Client: The site I want to bind, on a GNAT family N-acetyltransferase from Actinomycetes, mixes basic, acidic and hydrophobic side chains across neighbouring strands and loops. What chemistry suits such a patchwork?
The target is: MDSTAATVTDNPDKRRFELTADGRLAGFAEYRLDADTITFIHTEVDQAFSGRGLGSVLARGALDDARRRGLRVVTECPFIRGWIAKHPDYSDLVSGSAPEPAAGSADSADPDPASGR
My starting nanobody is: QVQLAESGGGLVQPGGSLRLSCSASGGISSLNYMGWYRQAPGKQRELVASITMRGKPYTNYADSVKGRFTISRDNVEKRVYLEMNNLKPEDTAVYYCNAEVSFVDYWGQGTQVTVSS

A model of the two together, with the target as the first chain:
Amino acid sequence: MDSTAATVTDNPDKRRFELTADGRLAGFAEYRLDADTITFIHTEVDQAFSGRGLGSVLARGALDDARRRGLRVVTECPFIRGWIAKHPDYSDLVSGSAPEPAAGSADSADPDPASGR
Amino acid sequence: QVQLAESGGGLVQPGGSLRLSCSASGGISSLNYMGWYRQAPGKQRELVASITMRGKPYTNYADSVKGRFTISRDNVEKRVYLEMNNLKPEDTAVYYCNAEVSFVDYWGQGTQVTVSS
């Protein structure tokens, strides 16, 4: 337990990703999960932890988890939406932006271009 | 200081119904989440049902109670209810109200629910 350790974990009981810093809950990103889609509803960081970049840690951790699980992302949450806009490497997760061959998007074989910088 | 007042437990026959109530009081600055957990002898405490207390209500239920239990809220009065229908002997447990206020979990004293013929 020290002040530099920050982790992001999923709490399915509360349907949110939780940010732990300094051994205590410092923030969360609430979600709704439907089939293969995760919808981020609301994000909050405790004001006592403000100014430490922890909102970014939370957003990155939550979106990295969604990517690992193969989920598409919908953002009702303004913070996560704004964070993705500033980190275009994550735009492929957003529902309707990811190539999907199922509904006739046959040219979705994007060879992972180095765009977004 | 945050206090949780629970009521509504008791003894019922299988197939019966109970309604639990819990209210939060005392210096509530930010109430994000309320819910019910239960613990049977020799078992770990488990989520029964939860609900978000701000904005639109989003609920979560344990699989074992879906379709039988309903959580509802009064976010003005900072209160939640658990309607428990078609009760089974395996629902026997101490039921604890939980509230998250300002990123800290608070717990009630618990109320005994016993389902026995």

Consultant: Charged partners can pair with it but are costly to strip of water, while hydrophobic ones need a close fit. All structures and binding effects here are computed, and no binder has been made or tested. Numbering is sequential along each chain, rather than by an antibody scheme.

Client: What about P57V/V104K/D105E? Of these binder residues, only Asp105 holds a steady contact, a salt bridge to target Lys14.

Consultant: It ranks lower than the start and has no reliable placement. The added lysine may be unwelcome near a basic patch, but the substitutions cannot be separated.

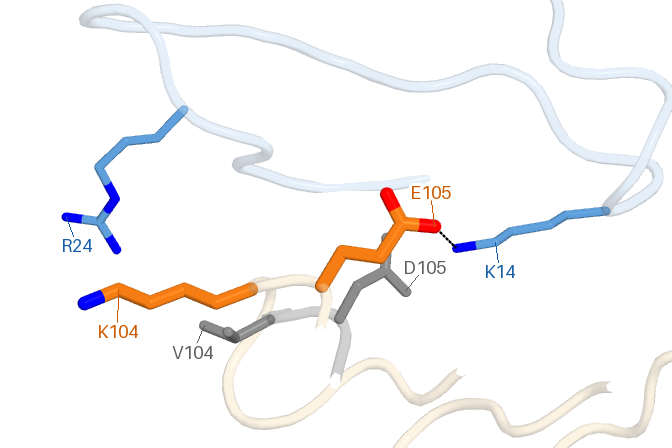
D105E and V104K are shown with target Lys14 and Arg24, with old side chains gray, new ones orange and target residues blue. These views use one predicted model apiece and draw its polar contacts as dashes; the text goes by what most predictions agree on, which may be fewer bonds.

Client: And N32M/Y33D/R54Y? Asn32 lies against target Phe28, Tyr33 hydrogen-bonds to the target backbone at Asp13 and Lys14, and Arg54 pairs with target Glu30.

Consultant: Predicted affinity falls sharply, and the binding mode becomes uncertain. Disturbing CDR1 and CDR2 contacts together may be too much.

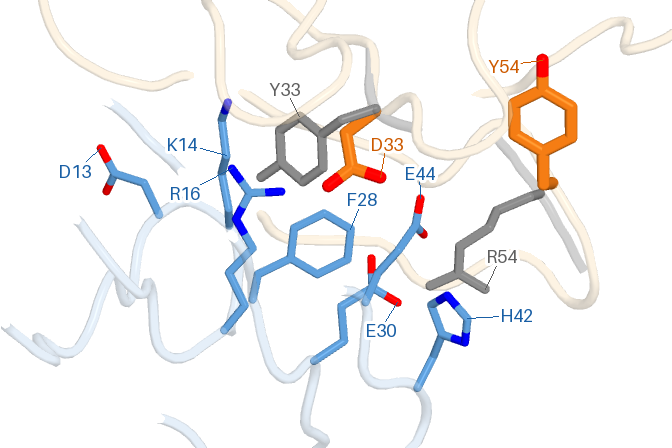
R54Y and Y33D are overlaid on the earlier pose near target Asp13, Lys14 and Glu30.

Client: Consider N32M/N98W/E100T/F103Y. Besides Asn32, this changes Asn98, which grazes target Lys14; Glu100, paired with target Lys14 and Arg16; and Phe103, which covers target Leu25 through Phe28, Glu44 and Asp46.

Consultant: It is far inferior by the score, with no trustworthy complex. The extra bulk could crowd CDR3.

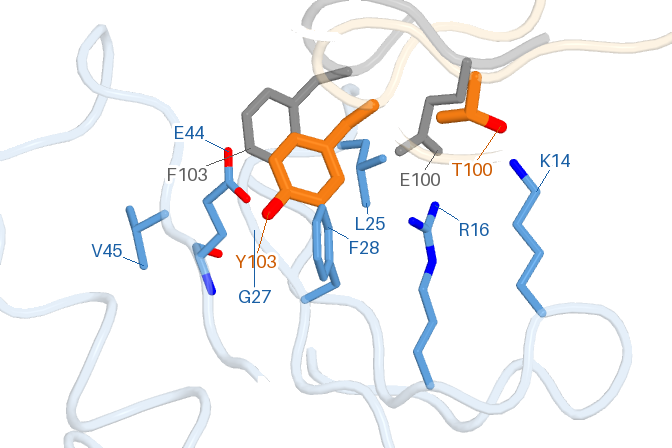
F103Y and E100T are overlaid on the earlier pose near target Arg16, Leu25 and Phe28.

Client: N32I/R54Y/E100N replaces the residue against target Phe28 and the partners of target Glu30, Lys14 and Arg16.

Consultant: This mutant ranks much lower and cannot be placed reliably. It may surrender salt bridges without gaining compensating packing.

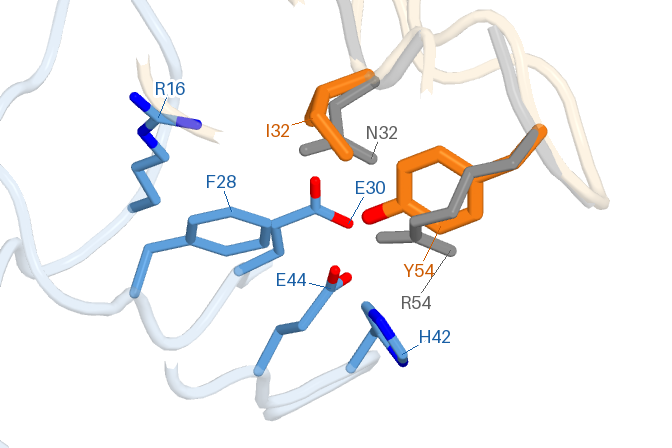
R54Y and N32I are overlaid on the earlier pose near target Phe28, Glu30 and His42.

Client: How does Y58W/F103H fare? Tyr58 rests against target Ile41, and Phe103 lies over the target strand around Gly27.

Consultant: It is predicted to be deleterious, and the pose is unclear. Histidine may be too polar for that strand, or tryptophan too large.

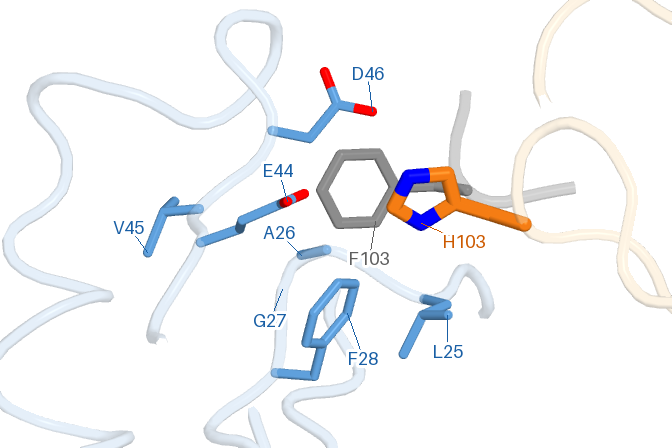
F103H is shown with target Leu25, Gly27, Phe28 and Glu44.

Client: Take R54Q/Y58F/T59L. The old residues contact target Glu30 and His42, Ile41, and Arg15, respectively.

Consultant: It ranks below the start. Phe58 still meets target Ile41, but Gln54 finds no steady partner, Leu59 loses the backbone hydrogen bond to target Arg15, and Ser50 releases target Asp13. Those uncompensated losses probably explain it.

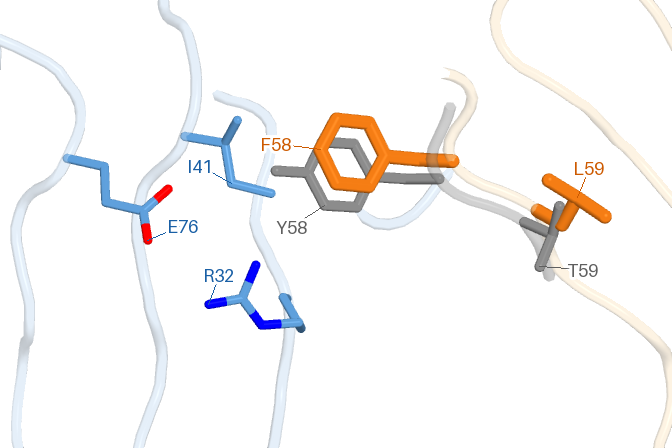
Y58F and T59L are shown with target Arg32, Ile41 and Glu76.

Client: What of T52S/R54L/Y58H/E100L? Thr52 brushes target Glu30, Tyr58 touches target Ile41, and Arg54 and Glu100 hold their salt bridges.

Consultant: Predicted affinity rises, making this the incumbent. The pose shifts: Leu100 settles against target Phe28, Ser52 and His58 meet target His42, and Leu54 has no steady contact. Asn32 now hydrogen-bonds to target Glu44, and Tyr33 to target Arg16. Hydrophobic packing plausibly outweighs the lost salt bridges, though no substitution is isolated.

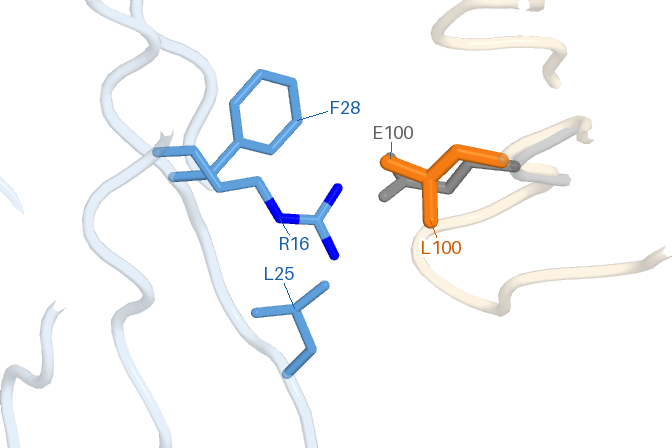
E100L is shown with target Arg16, Leu25 and Phe28, with the old binder overlaid on the new pose.

Client: From there, S50Y/G55D/F103Y? Ser50 hydrogen-bonds to target Glu30, Gly55 has no steady partner, and Phe103 still covers its target strand.

Consultant: The mutant is predicted to be strongly deleterious and lacks a dependable pose. Tyrosine may not fit the serine's space, or its hydroxyl may be awkward at 103.

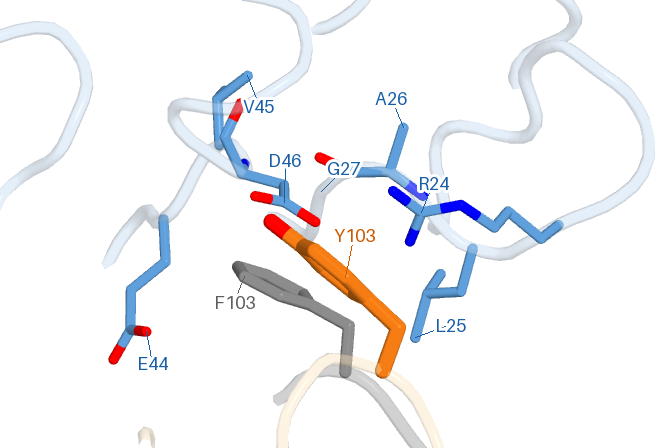
F103Y is overlaid on the earlier pose near target Leu25, Gly27 and Asp46.

Client: And N32G/N98D/L100F? Asn32 bonds to target Glu44, Asn98 skims target Lys14, and Leu100 touches target Phe28.

Consultant: It ranks far below the incumbent, its placement unresolved. Glycine cannot supply the side-chain hydrogen bond, and phenylalanine may overfill the leucine's space.

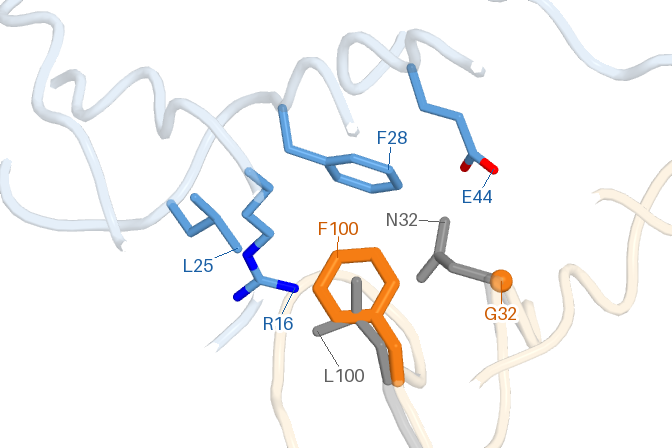
L100F and N32G are overlaid on the earlier pose near target Phe28 and Glu44.

Client: Consider L54R/H58Y/V104G/D105E. Leu54 and Val104 lack steady contacts, His58 meets target Ile41 and His42, and Asp105 pairs with target Lys14 and Arg16.

Consultant: Predicted affinity falls. The pose shifts, Arg54 and Gly104 find no partners, and Tyr58 lies against target Arg32 and Ile41. Glu105 keeps only target Lys14, and the hydrogen bonds to target Glu44 and Arg16 vanish, which may account for the drop.

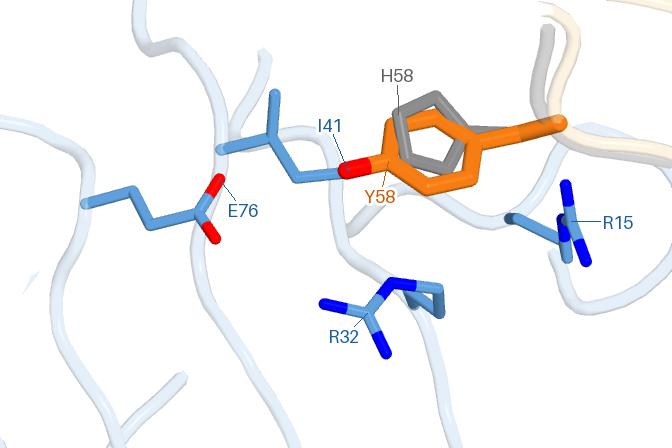
H58Y is shown with target Arg32 and Ile41, with the old binder overlaid on the new pose.

Client: What about L54N/H58Y/D105E, from the same incumbent with the same contacts?

Consultant: It is superior by the score and is carried forward. Tyr58 and Glu105 preserve their predecessors' contacts, Asn54 brushes target His42 and Glu44, and Leu100 also reaches target Leu25. Since the previous mutant shares H58Y/D105E, the difference between them lies at 54, 104 or both.

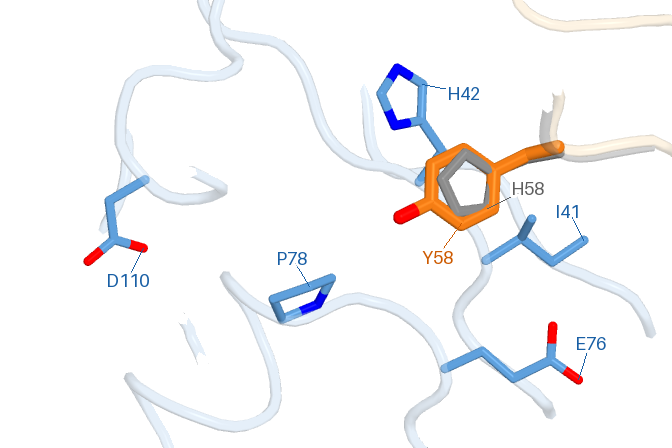
H58Y is shown with target Ile41, His42 and Glu76.

Client: Now I28D/S29G/S30I/Y58R. The CDR1 residues have no steady partners, while Tyr58 touches target Ile41 and His42.

Consultant: It ranks far lower, with no credible docking arrangement. Arginine may replace the ring poorly, or CDR1 may change shape.

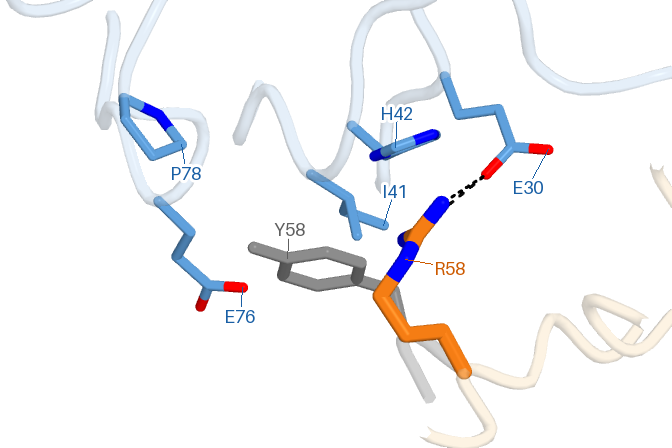
Y58R is shown with target Glu30, Ile41 and His42.

Client: And L31I/S52T/N54R/L100E? Leu31 has no steady contact, Ser52 and Asn54 graze the target around His42, and Leu100 lies against target Leu25 and Phe28.

Consultant: Predicted affinity drops steeply. In a shifted pose, Arg54 again pairs with target Glu30, and Glu100 with target Lys14 and Arg16. The leucine's packing and Asn32's bond to target Glu44 are gone, suggesting that these salt bridges are a poor exchange.

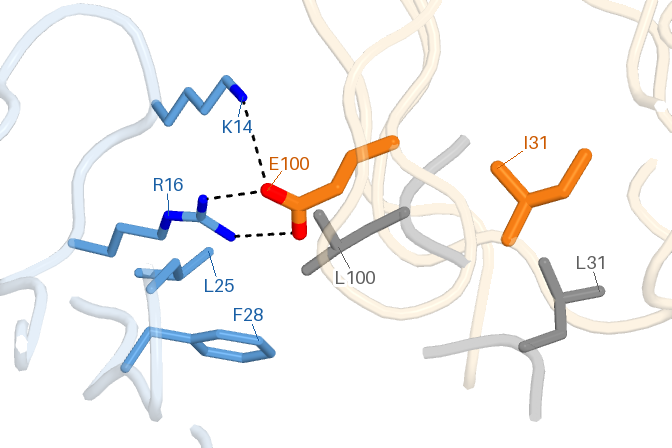
L100E and L31I are shown with target Lys14, Arg16, Leu25 and Phe28.

Client: How about S30N/N32R? Ser30 has no steady partner, while Asn32 touches target Phe28 and bonds to target Glu44.

Consultant: This pair is predicted to be strongly deleterious, and the pose is in doubt. Arginine complements glutamate in charge but may be too long here.

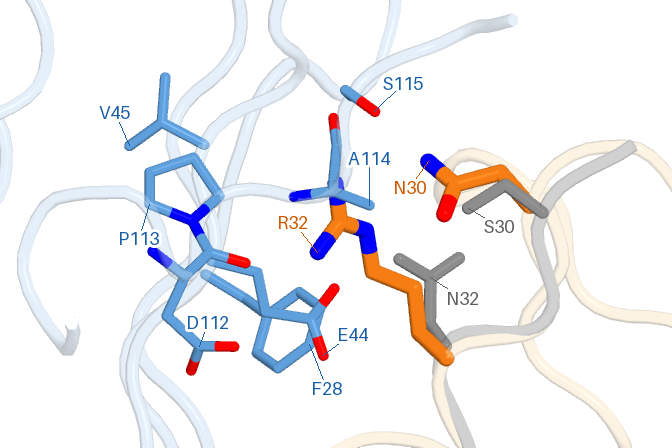
N32R and S30N are overlaid on the earlier pose near target Phe28 and Glu44.

Client: S30G/N32L/L100S changes those positions too, plus the leucine against target Leu25 and Phe28.

Consultant: By the score it is much inferior, without a settled binding mode. Leu32 cannot donate a side-chain hydrogen bond and Ser100 offers little hydrophobic surface, so both may contribute.

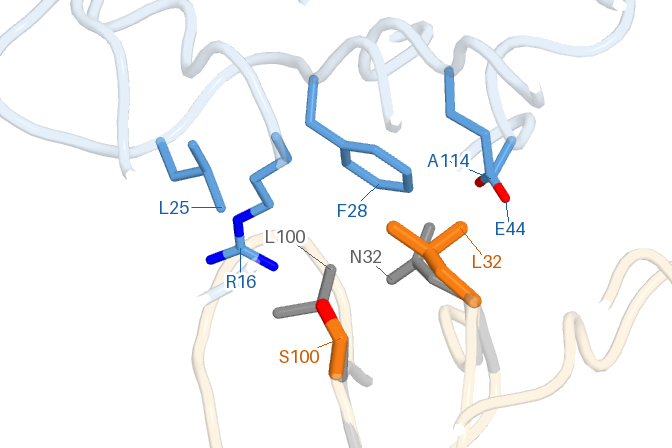
N32L and L100S are overlaid on the earlier pose near target Leu25, Phe28 and Glu44.

Client: What about just N54R/L100E? Asn54 skims target His42 and Glu44, and Leu100 has the same hydrophobic partners.

Consultant: It ranks much lower, with no reliable pose. The pair is thus damaging without L31I/S52T, plausibly because a charge replaces the leucine, though the arginine could share the blame.

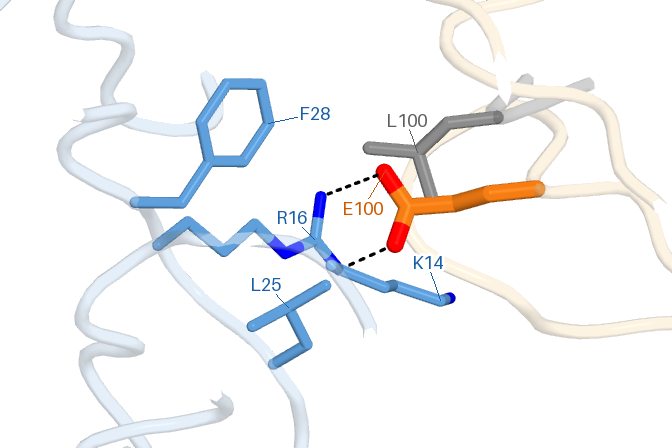
L100E is shown with target Lys14, Arg16, Leu25 and Phe28.

Client: And I28M/Y33P? Ile28 has no steady contact, and Tyr33 hydrogen-bonds to target Arg16.

Consultant: This mutant is predicted to be beneficial and becomes the incumbent. Pro33 nestles against target Phe28 and Glu30, Ser52 takes over from Ser50 in bonding to target Glu30, and framework Tyr37 meets target Lys14. The compact proline may allow a closer fit. Met28 makes no steady contact, but an indirect contribution remains possible.

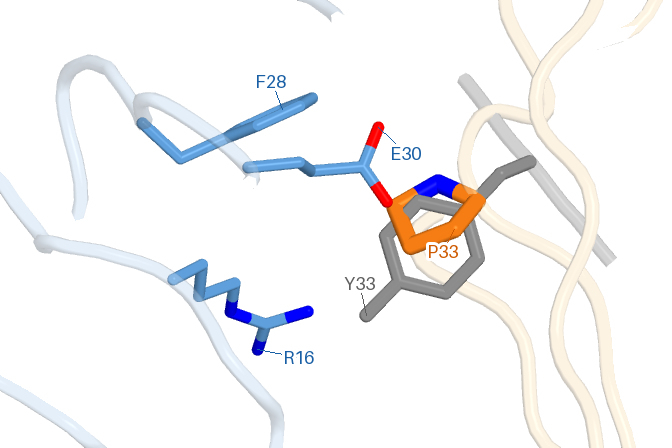
Y33P is shown with target Arg16, Phe28 and Glu30.

Client: Then S30D/P33A/S50Q? Ser30 grazes target Glu44, Pro33 meets target Phe28 and Glu30, and Ser50 brushes target Glu30.

Consultant: Predicted affinity falls a long way, and placement is uncertain. Aspartate may repel target Glu44, alanine offers less packing surface, and glutamine may crowd its neighbours.

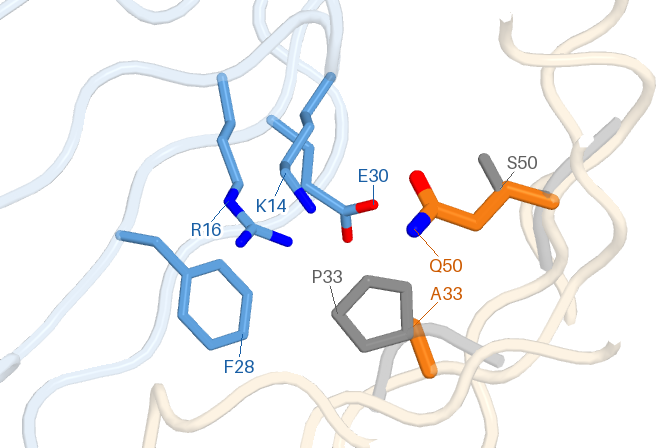
P33A and S50Q are overlaid on the earlier pose near target Phe28 and Glu30.

Client: Which design is best overall?

Consultant: The incumbent carrying I28M/Y33P/T52S/R54N/E100L/D105E ranks far above the start, with a confidently predicted interface.
Its sequence is: QVQLAESGGGLVQPGGSLRLSCSASGGMSSLNPMGWYRQAPGKQRELVASISMNGKPYTNYADSVKGRFTISRDNVEKRVYLEMNNLKPEDTAVYYCNALVSFVEYWGQGTQVTVSS

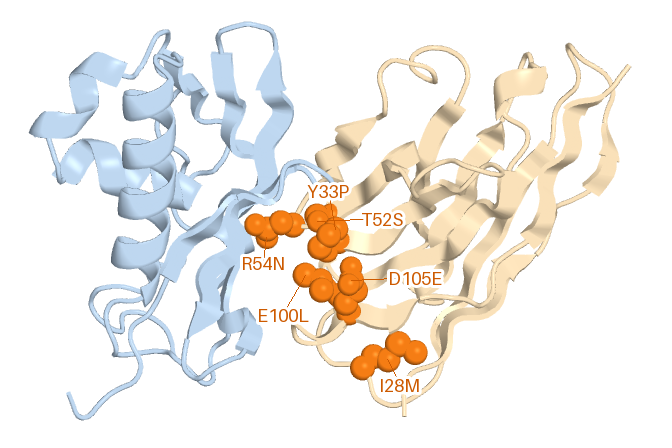
The final complex has the target in pale blue, the binder in pale orange and side chains differing from the start as orange spheres.

Client: So what does this target want?

Consultant: The predictions favor a hydrophobic centre around target Leu25 and Phe28, supplied by binder Leu100, Phe103 and compact Pro33, with a ring at binder 58 against target Ile41. Around it they favor small polar residues: Asn32 bonding to target Glu44, Ser52 to target Glu30, and Asn54 beside target His42. An acid at binder 105 pairs with target Lys14, while binder Tyr37, Leu47 and residues 59 to 61 add packing and backbone hydrogen bonds around target Lys14, Arg15, Tyr31 and Arg32.

They disfavor restoring Arg54 and Glu100 together, despite the salt bridges on offer. Every mutant that replaces Asn32 or Phe103, or enlarges Ser50, also ranks lower, so those changes are best avoided, although each comes with other substitutions and none is judged alone.